# Mutating a nanobody against a DUF5666 domain-containing protein

The target is a DUF5666 domain-containing protein from Betaproteobacteria.

Target sequence, possibly a single domain of the protein: MPSGKFYSGVLTADTDVDTGAVATGKCRTVNINLVNASASNDATAKVYIGTSATPAAGDYVESNVLVPKNGGVFKLTGEPMGAGERVVLRVSGSSNVTARISGFEENA

Starting nanobody, numbered sequentially along the chain: EVQLVESGGGLVQPGGSLRLSCTASGMISDEDILGWYRQAPGNQRELAATILDEEFTAYADSVKGRFTISRDKNTVYLQMNSLKPEDTAVYYCHLQKWISLFGPPDYWGQGTQVTVSS

Folding the sequences together gives this model.
């Protein structure tokens, strides 16, 4: 029933950014948006959804997606998440990539 | 079927301020992303700032700390402070559709000229 924002922030480059776990007894359906505001550098993004805050290199849902410079956007829409799962984001190439995770949370 | 109408451009001295506004009309959603791009002569159009809501904004490095983007429903604003000659450009309002089933994925205004000169 609750809907809204679950995460927002500028992603530190070359870092696994843990956006927080779904609470016990809850599930989510989320949209993930990335925008790259660098004028000069394209970004490459990795997206993981699972229970570990430190995913192994082979565990990413999206392992090498382009987020174009100059306002380019990458979106994932309608991703389901169970209790204890988190989105972990990693970007390289740009230090000016902002992420937003939003959607709908309900009792599991 | 979206129209974007910009206003607020003009001539200003270095160090001055301007506030641009853009009103979007037509099929607009609060999930559509609004923004401002700019283009100086001989250059490619580049992002200045973009906004979905007060918690999802992004700025080009060249304008951070000087420009502030804000949104009130279908109107987007760009407050430009501490203007420099290198900010001289045509500023274009931009809207990116969340879902574009029956039209183009994005829309552009006609642009408003900002000139920063002594």

Every structure and binding outcome here is a computed prediction, with no experimental measurement behind it.

## Trial 1: Ala58 to Val

According to the model, Ala58 to Val probably impairs recognition of the target. In the binder's CDR2 region, Ala58 only grazes the target's Val35, Ala37 and Thr98. Valine rests more firmly against Val35 and Thr98, but the neighboring binder residue Tyr59 loses its backbone hydrogen bond to the target's Asn96. Elsewhere, binder Tyr37 gains a hydrogen bond to the backbone of target Gly71.

Valine branches right next to the main chain, and that bulk may push this stretch of the binder out of position. The starting design remains the template, the best design so far and the one on which the next mutation is made.

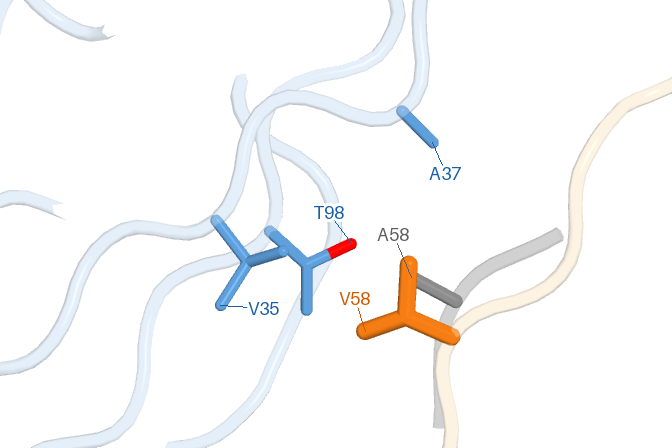
Ala58 to Val beside target Val35, Ala37 and Thr98, with the old side chain in gray, the new one in orange and the target's residues in blue. Each close-up shows one of several predicted models, with close polar atoms joined by dashes; the description keeps to bonds found in a majority of the models.

## Trial 2: Phe56 to Tyr

For the Phe56 to Tyr variant, the predicted verdict is an equivalent binder. Phe56, in CDR2, lies across the target's Asn33, Val35, Thr98, Ala99 and Arg100, all of them in strands. Tyrosine keeps that footprint apart from Asn33.

The aromatic ring appears to do the work in both cases, while the added hydroxyl finds no hydrogen bond on the target. The template keeps Phe56.

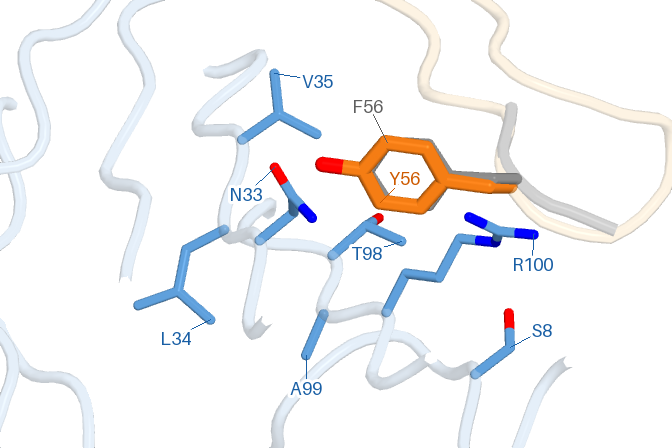
Phe56 to Tyr among target residues including Asn33, Val35, Thr98, Ala99 and Arg100.

## Trial 3: Glu55 to Trp

With Glu55 to Trp introduced, the predicted affinity for the target rises. The original CDR2 glutamate touches the target's Lys5, forms a salt bridge with it, and hydrogen-bonds through its backbone to target Ser8. Tryptophan gives up those polar links and lies against both Lys5 and Ser8.

An exposed salt bridge is often worth little, because water solvates both charges well. A broad indole ring can cover the hydrocarbon part of a lysine side chain, and that buried surface plausibly pays more here. Trp55 joins the template.

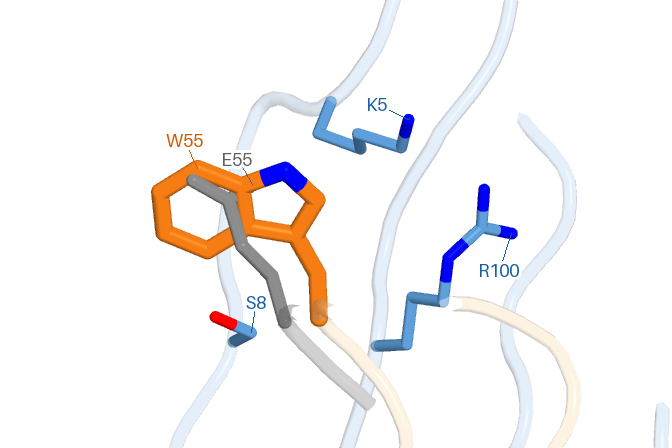
Glu55 to Trp with target Lys5, Ser8 and Arg100.

## Trial 4: Ala58 to Val

The Ala58 to Val variant, now built on the Trp55 template, shows much poorer predicted binding. Once again, valine turns light contact with the target's Val35, Ala37 and Thr98 into closer contact with Val35 and Thr98. This time the accompanying loss is a salt bridge that binder Asp53 makes with target Lys5 in the current template.

The same mutation has now cost a different polar contact in each background. That suggests the extra bulk disturbs how CDR2 sits against the target. Ala58 stays.

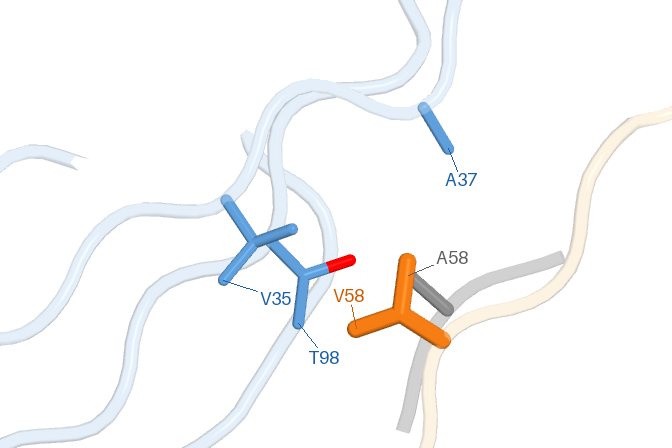
Ala58 to Val on the Trp55 template, next to target Val35, Ala37 and Thr98.

## Trial 5: Asp53 to Ser

Carrying Asp53 to Ser, the modelled complex appears far less stable than the template. The binder's Asp53, also in CDR2, forms salt bridges with the target's Lys5 and Arg100 and nestles against the arginine. Serine merely brushes Arg100.

Being shorter and neutral, serine cannot replace a carboxylate between positively charged side chains. The size of the drop suggests that charge pairing matters much more here than it did at position 55. The template retains Asp53.

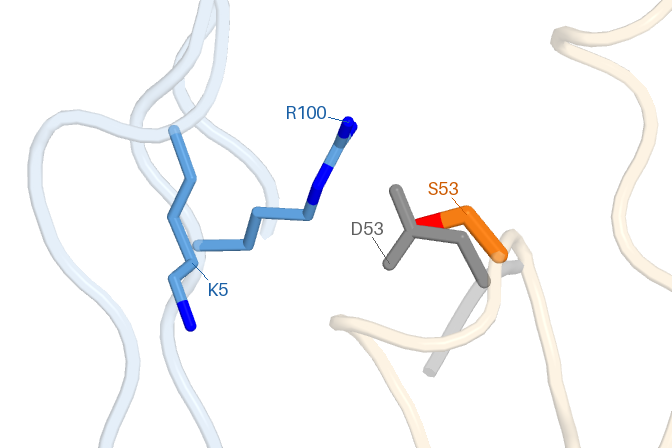
Asp53 to Ser near target Lys5 and Arg100.

## Trial 6: Gln96 to Leu

Compared with the template, Gln96 to Leu in the binder produces equivalent predicted binding. This CDR3 glutamine leans on the target's Val73, and leucine does the same.

A hydrophobic side chain might seem the better partner for a valine, but it picks up no new contact. The position seems to need only a medium-sized side chain that reaches Val73, polar or not. Gln96 is kept.

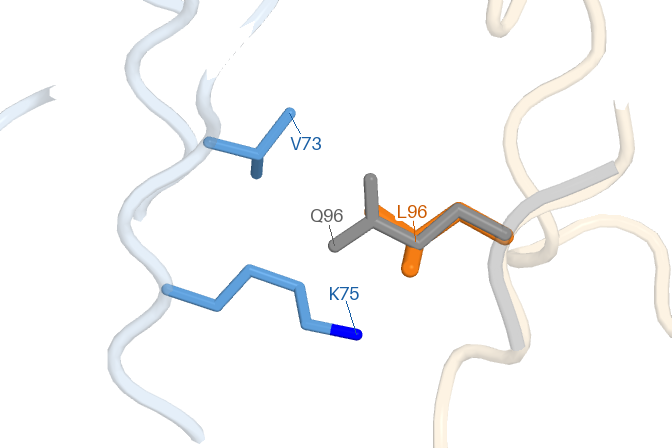
Gln96 to Leu beside target Val73 and Lys75.

## Trial 7: Leu52 to Ile

The model indicates that Leu52 to Ile probably enhances recognition of the target. Leu52, in CDR2, rests against the target's Arg100. Isoleucine keeps that contact and also reaches target Asn33.

Several other contacts shift. Binder Trp55 now extends over target Arg100 and Ser102, and binder Glu31 regains the salt bridge with Arg100 that it had in the starting design. In exchange, the binder loses the Asp53 salt bridge to target Lys5, the Phe56 contact with target Asn33, and the backbone hydrogen bond from Lys97 to target Lys75.

Leucine and isoleucine are isomers, so the gain presumably comes from shape. Moving the branch toward the backbone may let the loop close more snugly around Arg100. Ile52 is carried forward alongside Trp55.

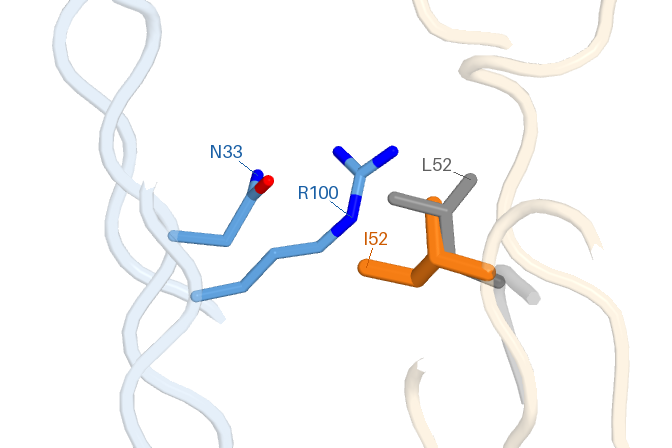
Leu52 to Ile with target Asn33 and Arg100.

## Trial 8: Ile33 to Phe

The computed verdict on the Ile33 to Phe variant is a severely impaired binder. Ile33, in CDR1, sits against the target's Val73. Phenylalanine touches both Val73 and Val35, but binder Ile52 loses its contact with target Asn33.

An aromatic ring between valines is a reasonable chemical match, so the likelier problem is space. The larger, rigid side chain may wedge the neighboring surfaces apart. The template keeps Ile33.

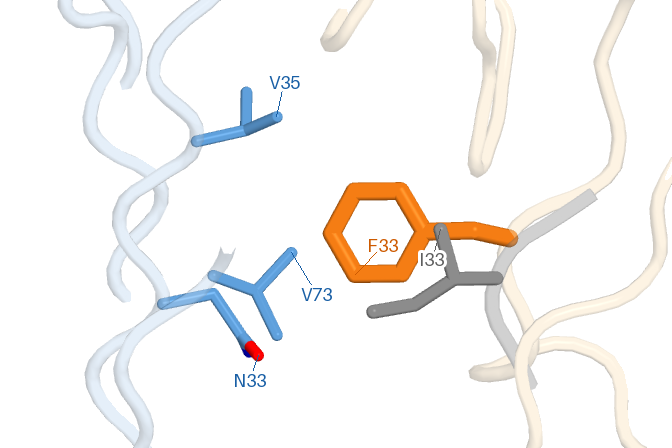
Ile33 to Phe in the binder, near target Asn33, Val35 and Val73.

## Trial 9: Phe56 to Leu

When Phe56 is mutated to Leu, the predicted affinity falls sharply. In the current template, the binder's phenylalanine covers target Val35, Thr98, Ala99 and Arg100, and leucine no longer reaches Ala99. Binder Trp55 also slips off target Ser102, and binder Trp98 loses its backbone hydrogen bond to target Lys75.

Tyrosine was tolerated here, so hydrophobicity alone does not seem to be enough. A flat ring probably fits across these strands in a way that a smaller, branched side chain cannot. Phe56 remains.

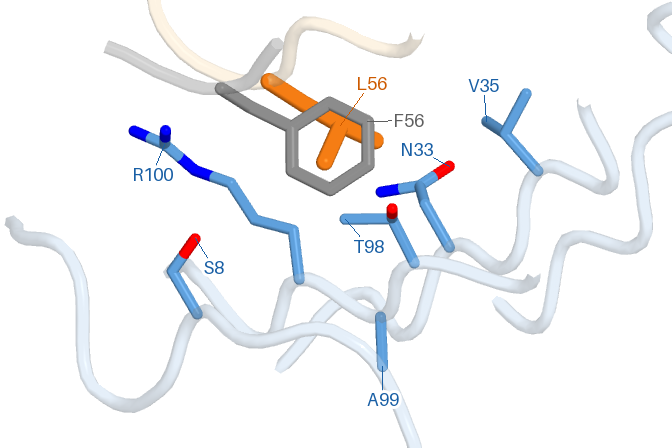
Phe56 to Leu among target residues including Val35, Thr98, Ala99 and Arg100.

## Trial 10: Trp55 to Glu

The Trp55 to Glu variant shows far weaker binding in the model. The binder's tryptophan spans target Lys5, Ser8, Arg100 and Ser102. The restored glutamate makes only glancing contact with Lys5 and does not recover its original salt bridge.

With Ile52 in place, the ring covers more of the target than it first did, which may explain why removing it costs so much. Nearby positive charges evidently do not guarantee an acidic residue a partner. Trp55 stays in the template.

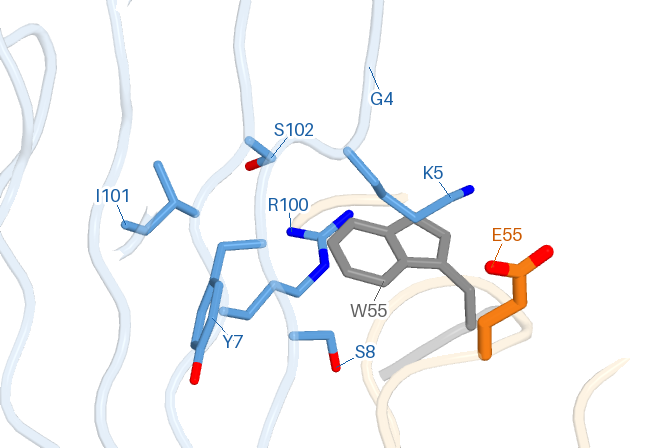
Trp55 to Glu with target residues including Lys5, Ser8, Arg100 and Ser102.

## Trial 11: Thr57 to His

With Thr57 to His, the predicted complex looks less stable than the template. Either side chain at this CDR2 position only skims the target's Thr98, so the changes lie elsewhere.

Binder Thr50 gains contact with target Val35, and backbone hydrogen bonds form from binder Trp55 to target Ser8 and from binder Lys97 to target Lys75. Meanwhile, binder Ile52 leaves target Asn33, and the framework residue Lys64 loses its hydrogen bond to target Asn96. These mixed changes do not clearly explain the result, though an indirect effect on loop shape is possible. Thr57 is retained.

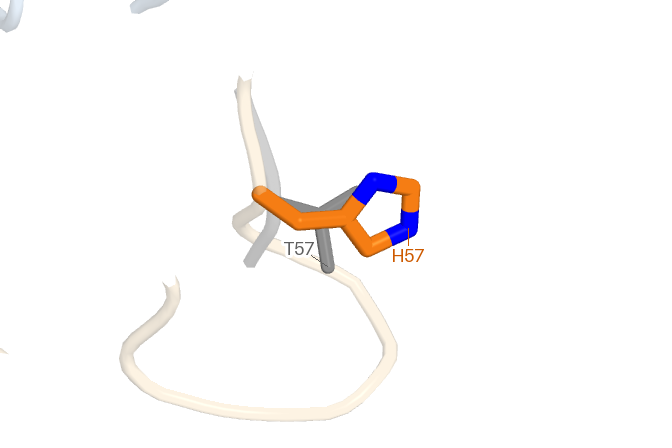
Thr57 to His, with no target residue close enough to be drawn.

## Trial 12: Trp98 to Tyr

Set against the template, Trp98 to Tyr gives about the same predicted binding. The binder's CDR3 tryptophan contacts target Asn31, Lys75 and Thr77, and hydrogen-bonds through its backbone to Lys75. Tyrosine keeps that bond and the contacts with Asn31 and Thr77. It no longer lies against Lys75, but adds a hydrogen bond to Asn31. In the framework, binder Arg45 loses its backbone hydrogen bond to target Asn70.

The gains and losses appear to cancel, and either aromatic residue suits this fairly polar patch. The template keeps Trp98.

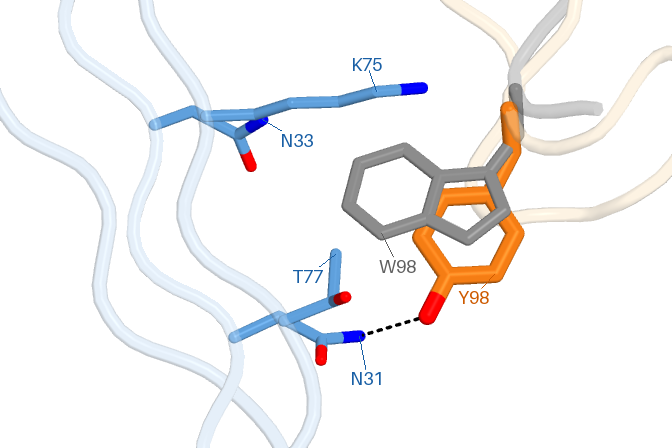
Trp98 to Tyr beside target Asn31, Asn33, Lys75 and Thr77.

## Trial 13: Trp55 to Gly

By the model's reckoning, Trp55 to Gly probably weakens recognition of the target. Removing the side chain gives up the ring's coverage of target Lys5, Ser8, Arg100 and Ser102, leaving a backbone hydrogen bond to Ser8. Binder Thr50 gains contact with target Val35, while binder Ile52 loses target Asn33 and binder Lys64 loses its bond to target Asn96.

The drop is smaller than with glutamate in the same template. Glycine's flexibility and its bond to Ser8 may offer partial compensation, and it brings no unpaired charge. Trp55 is kept.

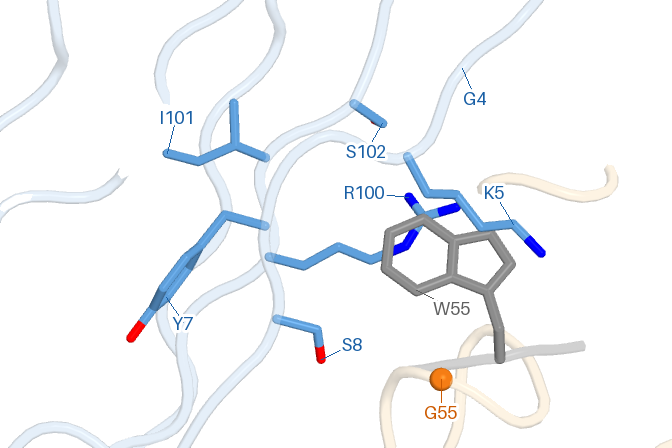
Trp55 to Gly near target residues including Lys5, Ser8, Arg100 and Ser102.

## Trial 14: Asp53 to Asn

For the Asp53 to Asn variant, the prediction is a heavily impaired binder. Aspartate forms a salt bridge with the target's Arg100, whereas asparagine hardly meets it. Binder Trp98 also loses its backbone hydrogen bond to target Lys75.

This is an informative comparison, because asparagine has nearly the size and shape of aspartate but no charge. Together with the serine result, it points to the negative charge as the key property. Asp53 stays.

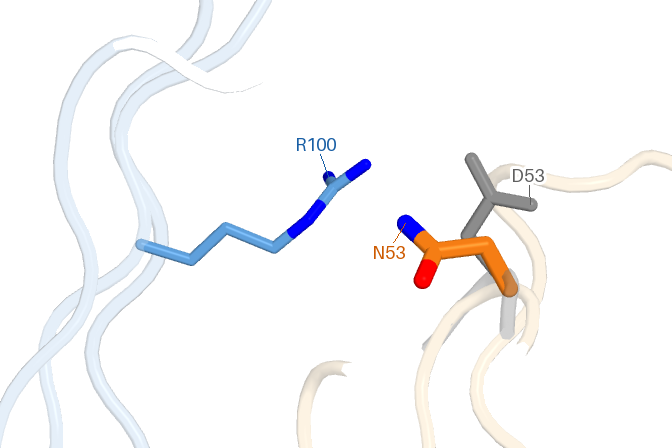
Asp53 to Asn facing target Arg100.

## Trial 15: Glu31 to Thr

Once Glu31 is changed to Thr, the computed affinity falls. The binder's Glu31 reaches from CDR1 to form a salt bridge with target Arg100. Threonine, short and neutral, makes no lasting contact with the target.

The penalty is clear but smaller than those at position 53, which suggests that Glu31 is the supporting partner for this arginine. The template retains Glu31.

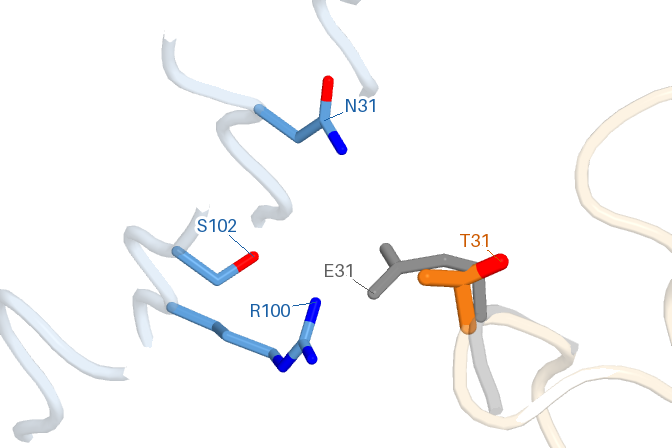
Glu31 to Thr in the binder, near target Asn31, Arg100 and Ser102.

## Trial 16: Asp53 to Trp

The Asp53 to Trp variant shows much poorer predicted binding. The mutation removes the carboxylate that pairs with target Arg100, and the model cannot place this variant on the target with confidence, so no new contacts can be described.

Tryptophan helped at nearby position 55, but here it shares the lack of charge seen with serine and asparagine, and its bulk may add crowding. The template is unchanged.

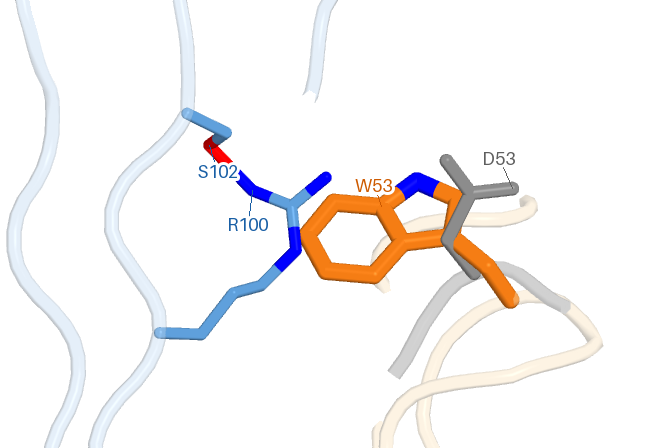
Asp53 to Trp with target Arg100 and Ser102.

## The final design

The best design is the one from trial 7, which carries Glu55 to Trp and Leu52 to Ile. It is predicted to bind far better than the starting nanobody, and its interface is modelled with confidence.

Final sequence: EVQLVESGGGLVQPGGSLRLSCTASGMISDEDILGWYRQAPGNQRELAATIIDEWFTAYADSVKGRFTISRDKNTVYLQMNSLKPEDTAVYYCHLQKWISLFGPPDYWGQGTQVTVSS

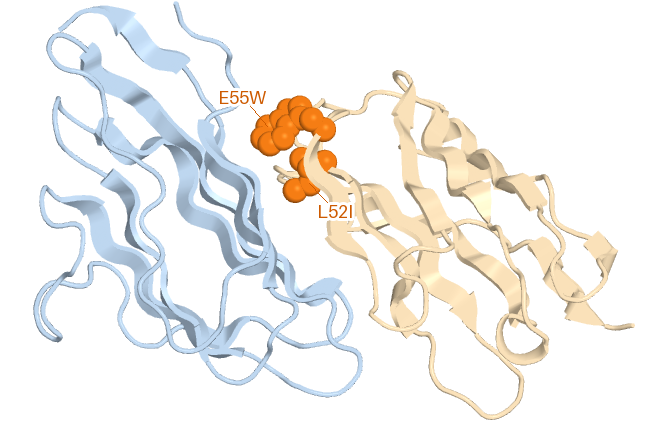
The final complex, with the target in pale blue, the binder in pale orange and the side chains that differ from the start as orange spheres.

## What this target wants from a binder

The predictions favor a binder organized around the target's Arg100. They call for a negative charge at binder position 53, supported by Glu31, and for nonpolar surface around the same arginine. Isoleucine is preferred to leucine at 52, where it also reaches target Asn33. Tryptophan is the best residue tried at 55, spanning target Lys5, Ser8, Arg100 and Ser102. Position 56 wants an aromatic ring over target Val35, Thr98, Ala99 and Arg100, with Phe and Tyr comparable in the starting background.

CDR3 looks more tolerant, accepting Gln or Leu at 96 and Trp or Tyr at 98. Binder Tyr37, Arg45 and Leu47 engage the target around Asn70, and binder Tyr59, Asp61 and Lys64 hydrogen-bond to target Asn96, although none of these positions was mutated.

The predictions argue against neutral residues at 53 or 31, Glu or Gly at 55, and Leu at 56. They also disfavor the larger side chains tried at 33, 57 and 58, where the binder does better with Ile, Thr and Ala, even when a replacement touches the target more closely.